# Antibody Fv substitutions against a MazF family regulator

The target is a MazF family transcriptional regulator from Alphaproteobacteria.

Target sequence: MTCKPGILVVVPFPFADLSFRKKRPVLALTFPDRYGDFIGLAITSVPTQENAMHLEPSDLIIGALPLPSWIRLDKVYTLGTESITRELAEVRPDVLVRIIRSTCAIVGLASAVTPL

Starting Fv, numbered sequentially along each chain: VH: QVQLLESGGKLVKPGGSLRLSCAASGFSISMYLVIWIRQAPGKGLEWISYIDPANGSAIYADSLMGRFTISRDNAKNSLYLQMNSLRTEDTAVYYCARDRAFDDLDDSDDDDNMHWGQGTLVTVSS VL: DIVMTQSPLSLPVTPGEPASISCRSSQSFPKKRFTPVLEWYLQKPGQSPQLLIYLLDERDSGVPDRFSGSGSGTDFTLKISRVEAEDAGVYYCMQFRNDPRTFGGGTKVEIK

A model of the two together, with the target as the first chain:
């Protein structure tokens, strides 16, 4: 299975205990690279205020999530497309741009200053 | 262990009011979607109401016509259903259910499954 | 609201034989590529309902592999490859495609 930027997919998730026992939705930020890897953001059903964006139904051009969901803007993962079990939805392009910009700001883009 | 316990169901006359409670244990009600669902005797399931966790607003099935009010108390870890202007067709077993969940930060052993209470019977009859 | 119509209303089945339950939605779920948010529930006599299938075809924890879900567009199916006595009860489909959730009317599976 493959992906593209803005697609919500389901993968066996690499939890902090390094297990992959449960599946979770992930927002793909990239096309697969030459190794079949993509970059994605984690998603939670737990209301989250810090470094997260609530995903409204109107933010999707097609598909749905089964639960109210928050995109974790600071939880960035490299994942294999062979792990994708299904596609759930696609976010609007303008929403995807806002998400990527917010993630970039968190990792220092907004505060990065390169003198000379 | 995750548990949900509904209470408050009883016999009420048409036009009466009744408040149902759903006491949750083993999880925080603020972190999960908890739903009221009812079933009339010998009939199918009917989704009723939940609180949108993003903005705290109440969502209702159209069939309620504004007669029911959902609320929650996070300190008591409880969900409530205030039912007004009761009709005979409101006779049902009322369930609360915790929907499935997913959280990327929790332990992989956390209970993500859907859980149902055992229900409380509301009878509306003269 | 999306209306979910189940058929048959009652399904007598001999143990060991397959069973198939249909659920039809009043509105189409778009594009087959994206998984419909469709669920199947079983309510055994005297019990609370239990989730069997979520996300169209994912079995919930502990659900036997003889249960399978499928479908697209407006037409969805729950199949039981070999019915067992413990499968008796009422089966409900449910959808939540960005609209308020709605259940089907139920299909009663009876063991002959």

All structures and changes in binding described here are computed by a model, not measured.

Round 1. Heavy M31V, in CDR-H1, is predicted to leave binding about unchanged and is not kept. The shorter valine meets target V46 just as methionine does, suggesting that either hydrophobic side chain serves.

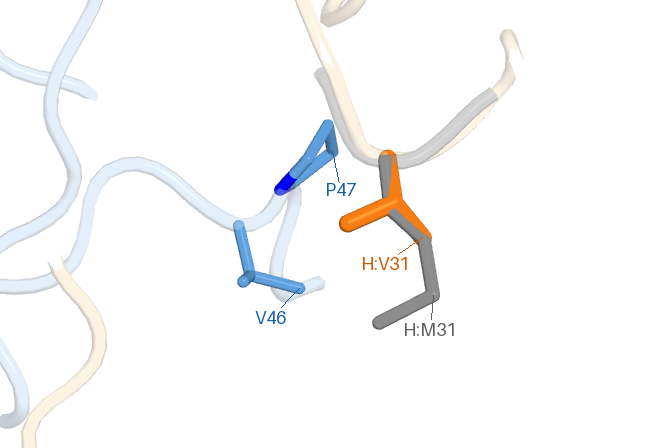
Heavy M31V near target V46 and P47, with the old side chain gray, the new one orange and target residues blue. These views use one predicted model apiece and draw its polar contacts as dashes; the text counts only contacts that most of the models share.

Round 2. Heavy D103T + light N98Q makes no clear difference to predicted binding and is set aside. In CDR-H3, threonine stays against target V46 but loses aspartate's hydrogen bond to T44, and heavy D104 loses its salt bridge to target R72. Neither residue at light 98, in CDR-L3, makes steady contact.

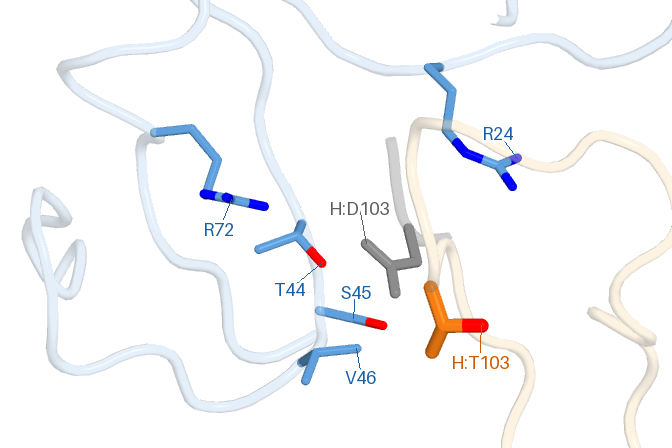
Heavy D103T beside target T44, V46 and R72.

Round 3. With light K31R+F34H+D57E, predicted binding stays level, so the starting design stands. In CDR-L1, position 31 leaves target I62, while histidine at 34 gives up target I7 and adds a hydrogen bond to E87. In CDR-L2, glutamate preserves the salt bridge to target R86.

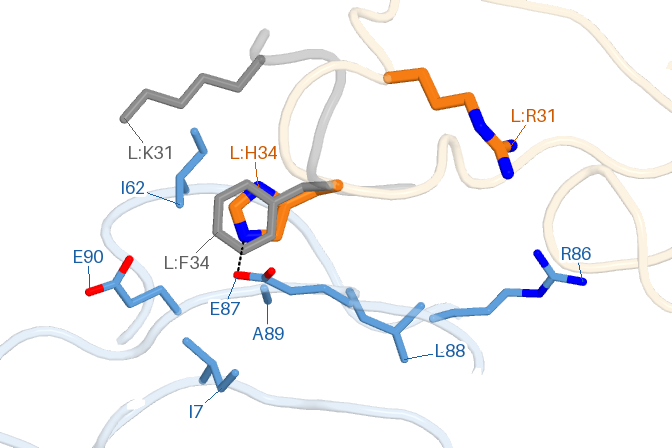
Light F34H and K31R near target I7, I62 and E87.

Round 4. Heavy R100Y+F102W+D103P, all in CDR-H3, is predicted to bind more tightly and becomes the best design so far. Arginine only grazes target L67, whereas tyrosine rests against both P66 and L67. Tryptophan also reaches target P66 and retains the backbone hydrogen bonds to T44 and S45. Proline removes a negative charge and bonds to target T44 through its backbone. Better cover of the hydrophobic patch and a stiffer loop may both help, but their shares cannot be separated.

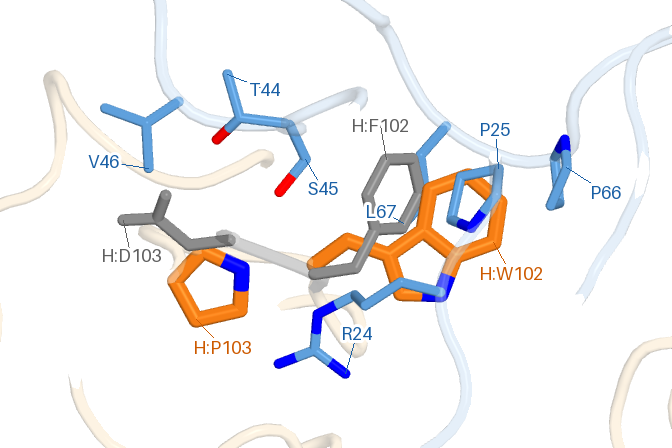
Heavy F102W and D103P among target R24, T44, S45, P66 and L67.

Round 5. Light F34L+F96Y is predicted to bind about as tightly as the best design so far and is dropped. Leucine holds target I62 and E87 but loses I7, L88 and A89, while light R33 gains a possibly compensating salt bridge to target E90. In CDR-L3, either ring at 96 only brushes target L65 and P66.

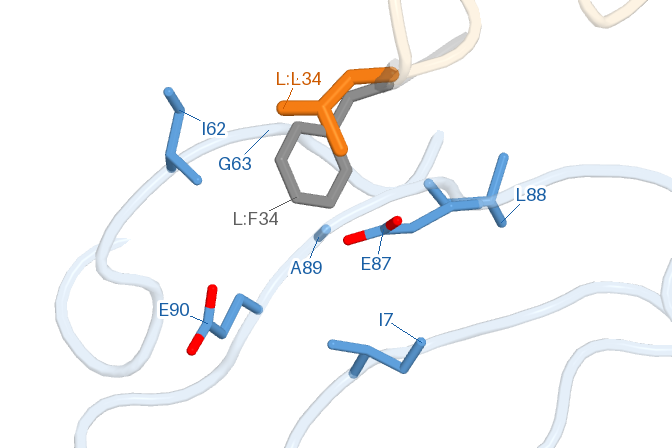
Light F34L near target I7, I62, E87 and L88.

Round 6. Heavy L105P+D112E, in CDR-H3, yields a design predicted to bind more tightly, and both substitutions are carried forward. Proline stays against target A42 and K75 but gives up F13 and a backbone hydrogen bond to A16. The longer glutamate trades salt bridges with target K22 and R24 for one with R21, and bonds to the K22 backbone. Heavy Y100 now meets target K22 too. The pair may settle the loop into a better fit.

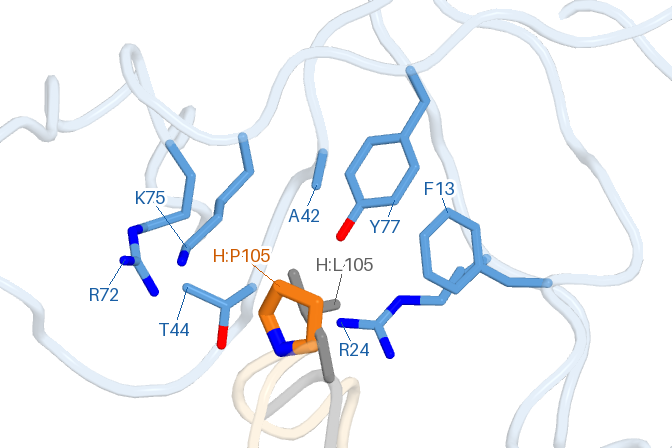
Heavy L105P beside target F13, A42 and K75.

Round 7. Light Y54W+D60E is predicted to bind more weakly and is discarded. The framework tyrosine lies against target K22 and hydrogen-bonds to the K23 backbone; tryptophan, bulkier and lacking the hydroxyl, does neither. In CDR-L2, glutamate loses aspartate's salt bridge to target K22 despite having the same charge. Either loss could account for the decline.

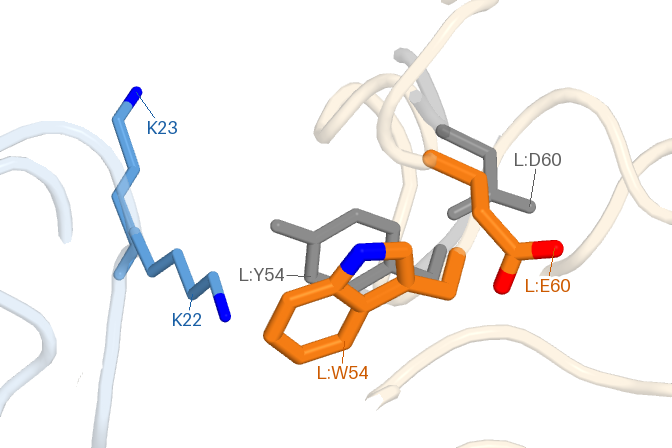
Light Y54W and D60E near target K22 and K23.

Round 8. Heavy Y100L+E112K + light V37I is predicted to bind far more weakly and is not retained. Leucine keeps target L67 but loses K22. Lysine forfeits glutamate's contacts with target R21 and K22, plausibly through charge repulsion, and heavy W102 loses its hold on target R24. In CDR-L1, isoleucine meets target A64 and P66 as valine does, so the heavy substitutions are the likelier cause.

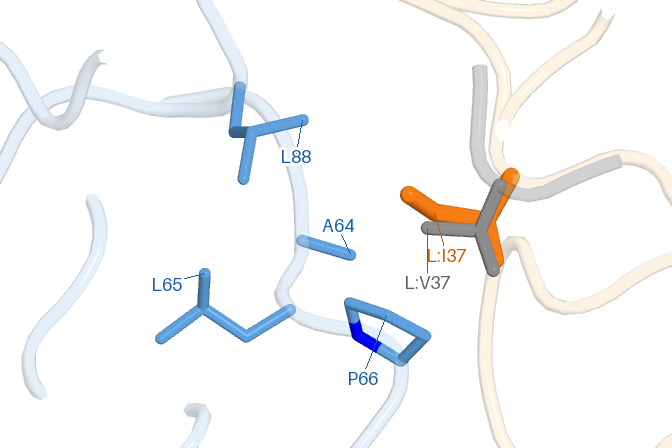
Light V37I beside target A64 and P66.

Round 9. Light F96L, in CDR-L3, is predicted to bind more tightly, giving a new best design so far. Leucine keeps target P66 and releases L65, while heavy P53 gains contact with target W70. The smaller side chain may let the Fv seat better, though the contacts do not clearly explain this gain.

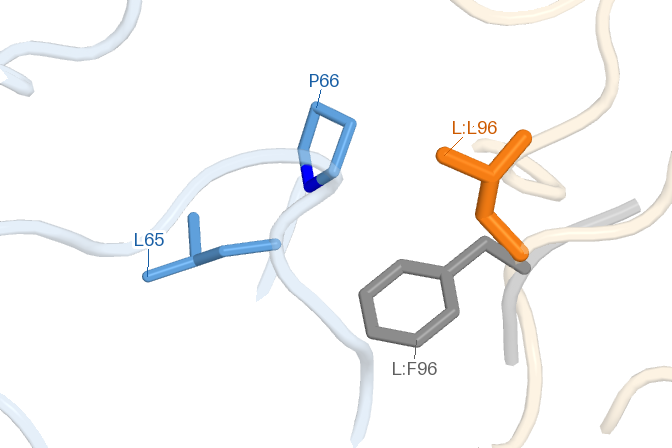
Light F96L beside target L65 and P66.

Round 10. For heavy Y100H+P103W + light L96I, the prediction is much weaker binding, and none is kept. Histidine, like leucine earlier, holds target L67 but not K22. Tryptophan adds contact with target V46 while removing proline's restraint on the loop, and isoleucine scarcely reaches target P66. No single cause is isolated.

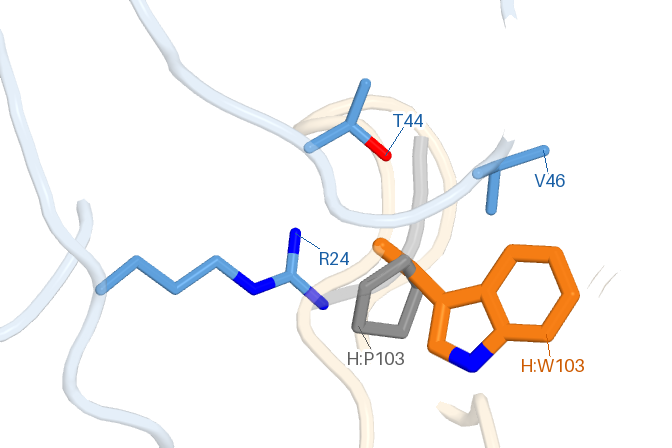
Heavy P103W near target R24, T44 and V46.

Round 11. Light L55P+D57E, in CDR-L2, is predicted to bind far more weakly and is abandoned. Leucine spans target V10, P66 and L88, whereas proline reaches only P66. Glutamate keeps the salt bridge to target R86 and was tolerated in round 3, which points to proline, through lost hydrophobic contact or a distorted backbone.

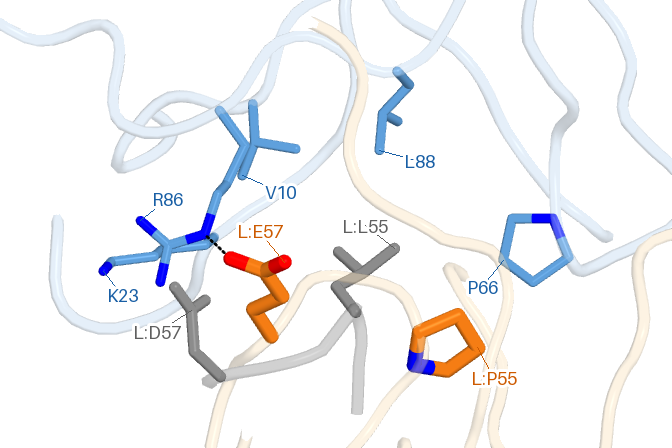
Light L55P and D57E near target V10, P66, R86 and L88.

Round 12. Heavy W102F + light K31D leaves predicted binding essentially unchanged and is not adopted. Phenylalanine has less contact along target I43 to S45, but retains R24, P25, P66, L67 and the backbone hydrogen bonds. Aspartate touches target I62, which lysine no longer does. Either aromatic ring appears adequate at heavy 102.

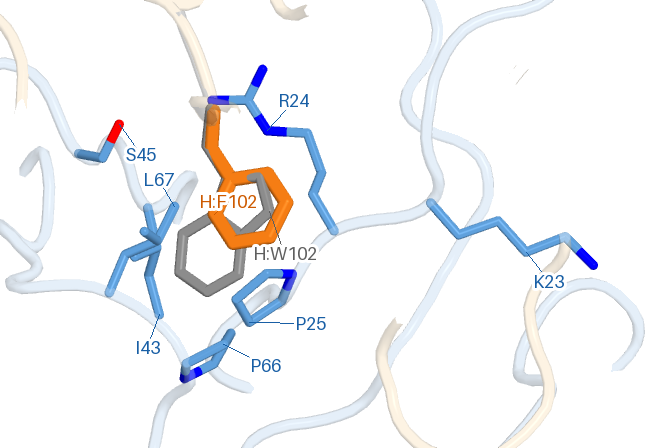
Heavy W102F among target R24, P25, S45, P66 and L67.

Round 13. Heavy L33F + light F34P+Y54N is predicted to bind much more weakly, so the best design so far stays. In CDR-H1, phenylalanine meets target P68 as leucine does. Proline loses target I7, E87, A89 and E90, and asparagine abandons target K22 and K23. Since light 34 tolerated other smaller residues, proline's backbone constraint or the missing tyrosine may matter more than the lost phenylalanine ring.

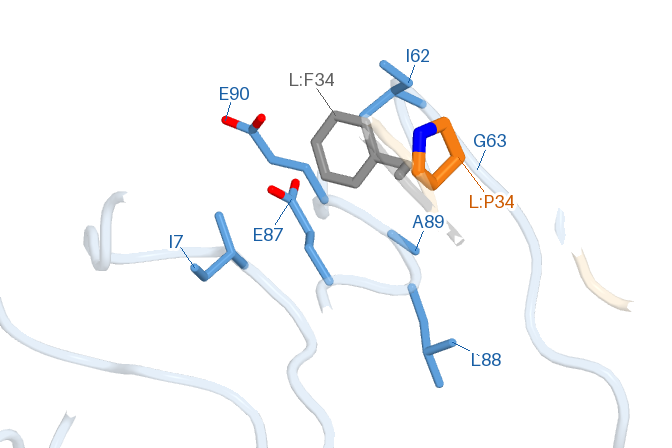
Light F34P near target I7, I62, E87 and L88.

Round 14. Heavy A54G+P103S is predicted to bind neither more tightly nor more weakly and is left aside. In CDR-H2, glycine loses target H54 and only skims W70. Serine adds hydrogen bonds to target R21, R24 and T44, which may offset that loss.

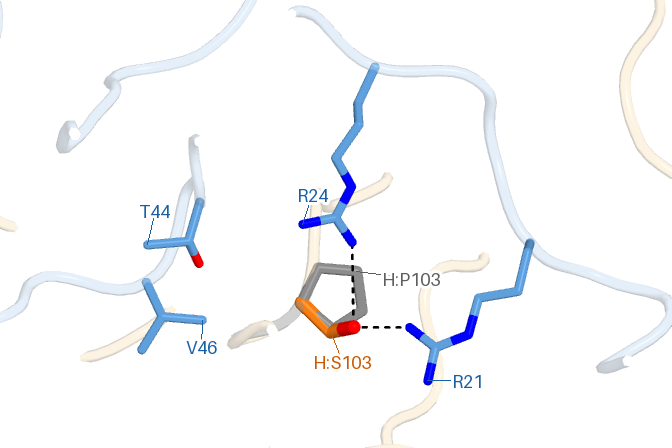
Heavy P103S beside target R21, R24 and T44.

Round 15. Predicted binding holds steady with heavy P53R+D99R + light R33Q, which is not kept. Arginine at 53, in CDR-H2, exchanges target P68 and W70 for a hydrogen bond to the S45 backbone. Arginine at 99, in CDR-H3, leaves target L67 and bonds to the P66 backbone. In CDR-L1, glutamine loses the salt bridge to target E87. These changes may roughly cancel.

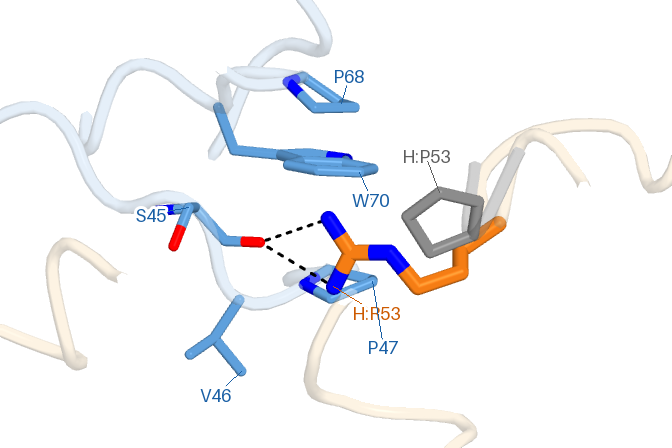
Heavy P53R near target S45, P47, P68 and W70.

The best design overall comes from round 9. It carries heavy R100Y+F102W+D103P+L105P+D112E and light F96L, and is predicted to bind far more tightly than the start.

Final design: VH: QVQLLESGGKLVKPGGSLRLSCAASGFSISMYLVIWIRQAPGKGLEWISYIDPANGSAIYADSLMGRFTISRDNAKNSLYLQMNSLRTEDTAVYYCARDYAWPDPDDSDDDENMHWGQGTLVTVSS VL: DIVMTQSPLSLPVTPGEPASISCRSSQSFPKKRFTPVLEWYLQKPGQSPQLLIYLLDERDSGVPDRFSGSGSGTDFTLKISRVEAEDAGVYYCMQLRNDPRTFGGGTKVEIK

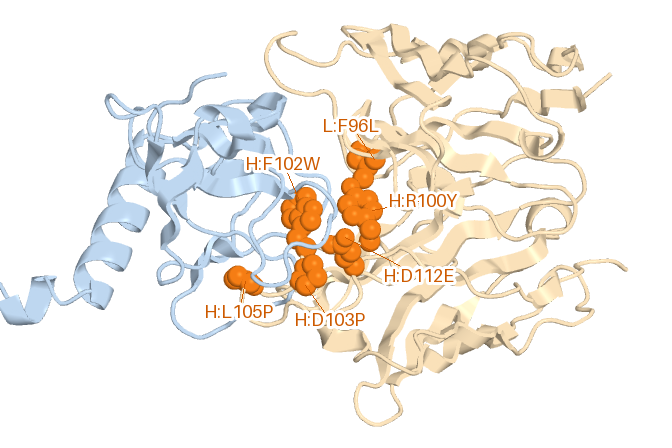
The final complex, with the target pale blue, the binder pale orange and side chains that differ from the start as orange spheres.

The predictions favor hydrophobic cover around target P66 and L67: an aromatic ring at heavy 102, whose backbone pairs with target S45, tyrosine at heavy 100, and leucine at light 55 and 96. Around basic target R21 to R24, they favor tyrosine at light 54, aspartate at light 60 and glutamate at heavy 112. Acidic residues at heavy 104, heavy 106 and light 57 complement target R72, K75 and R86. Prolines at heavy 103 and 105 accompany predicted gains, although serine also appears acceptable at 103.

Heavy 31 and light 31 and 34 allow some variety. The substitutions to avoid, judged from combinations, are lysine at heavy 112, proline at light 34 or 55, and those that take tyrosine from heavy 100 or light 54.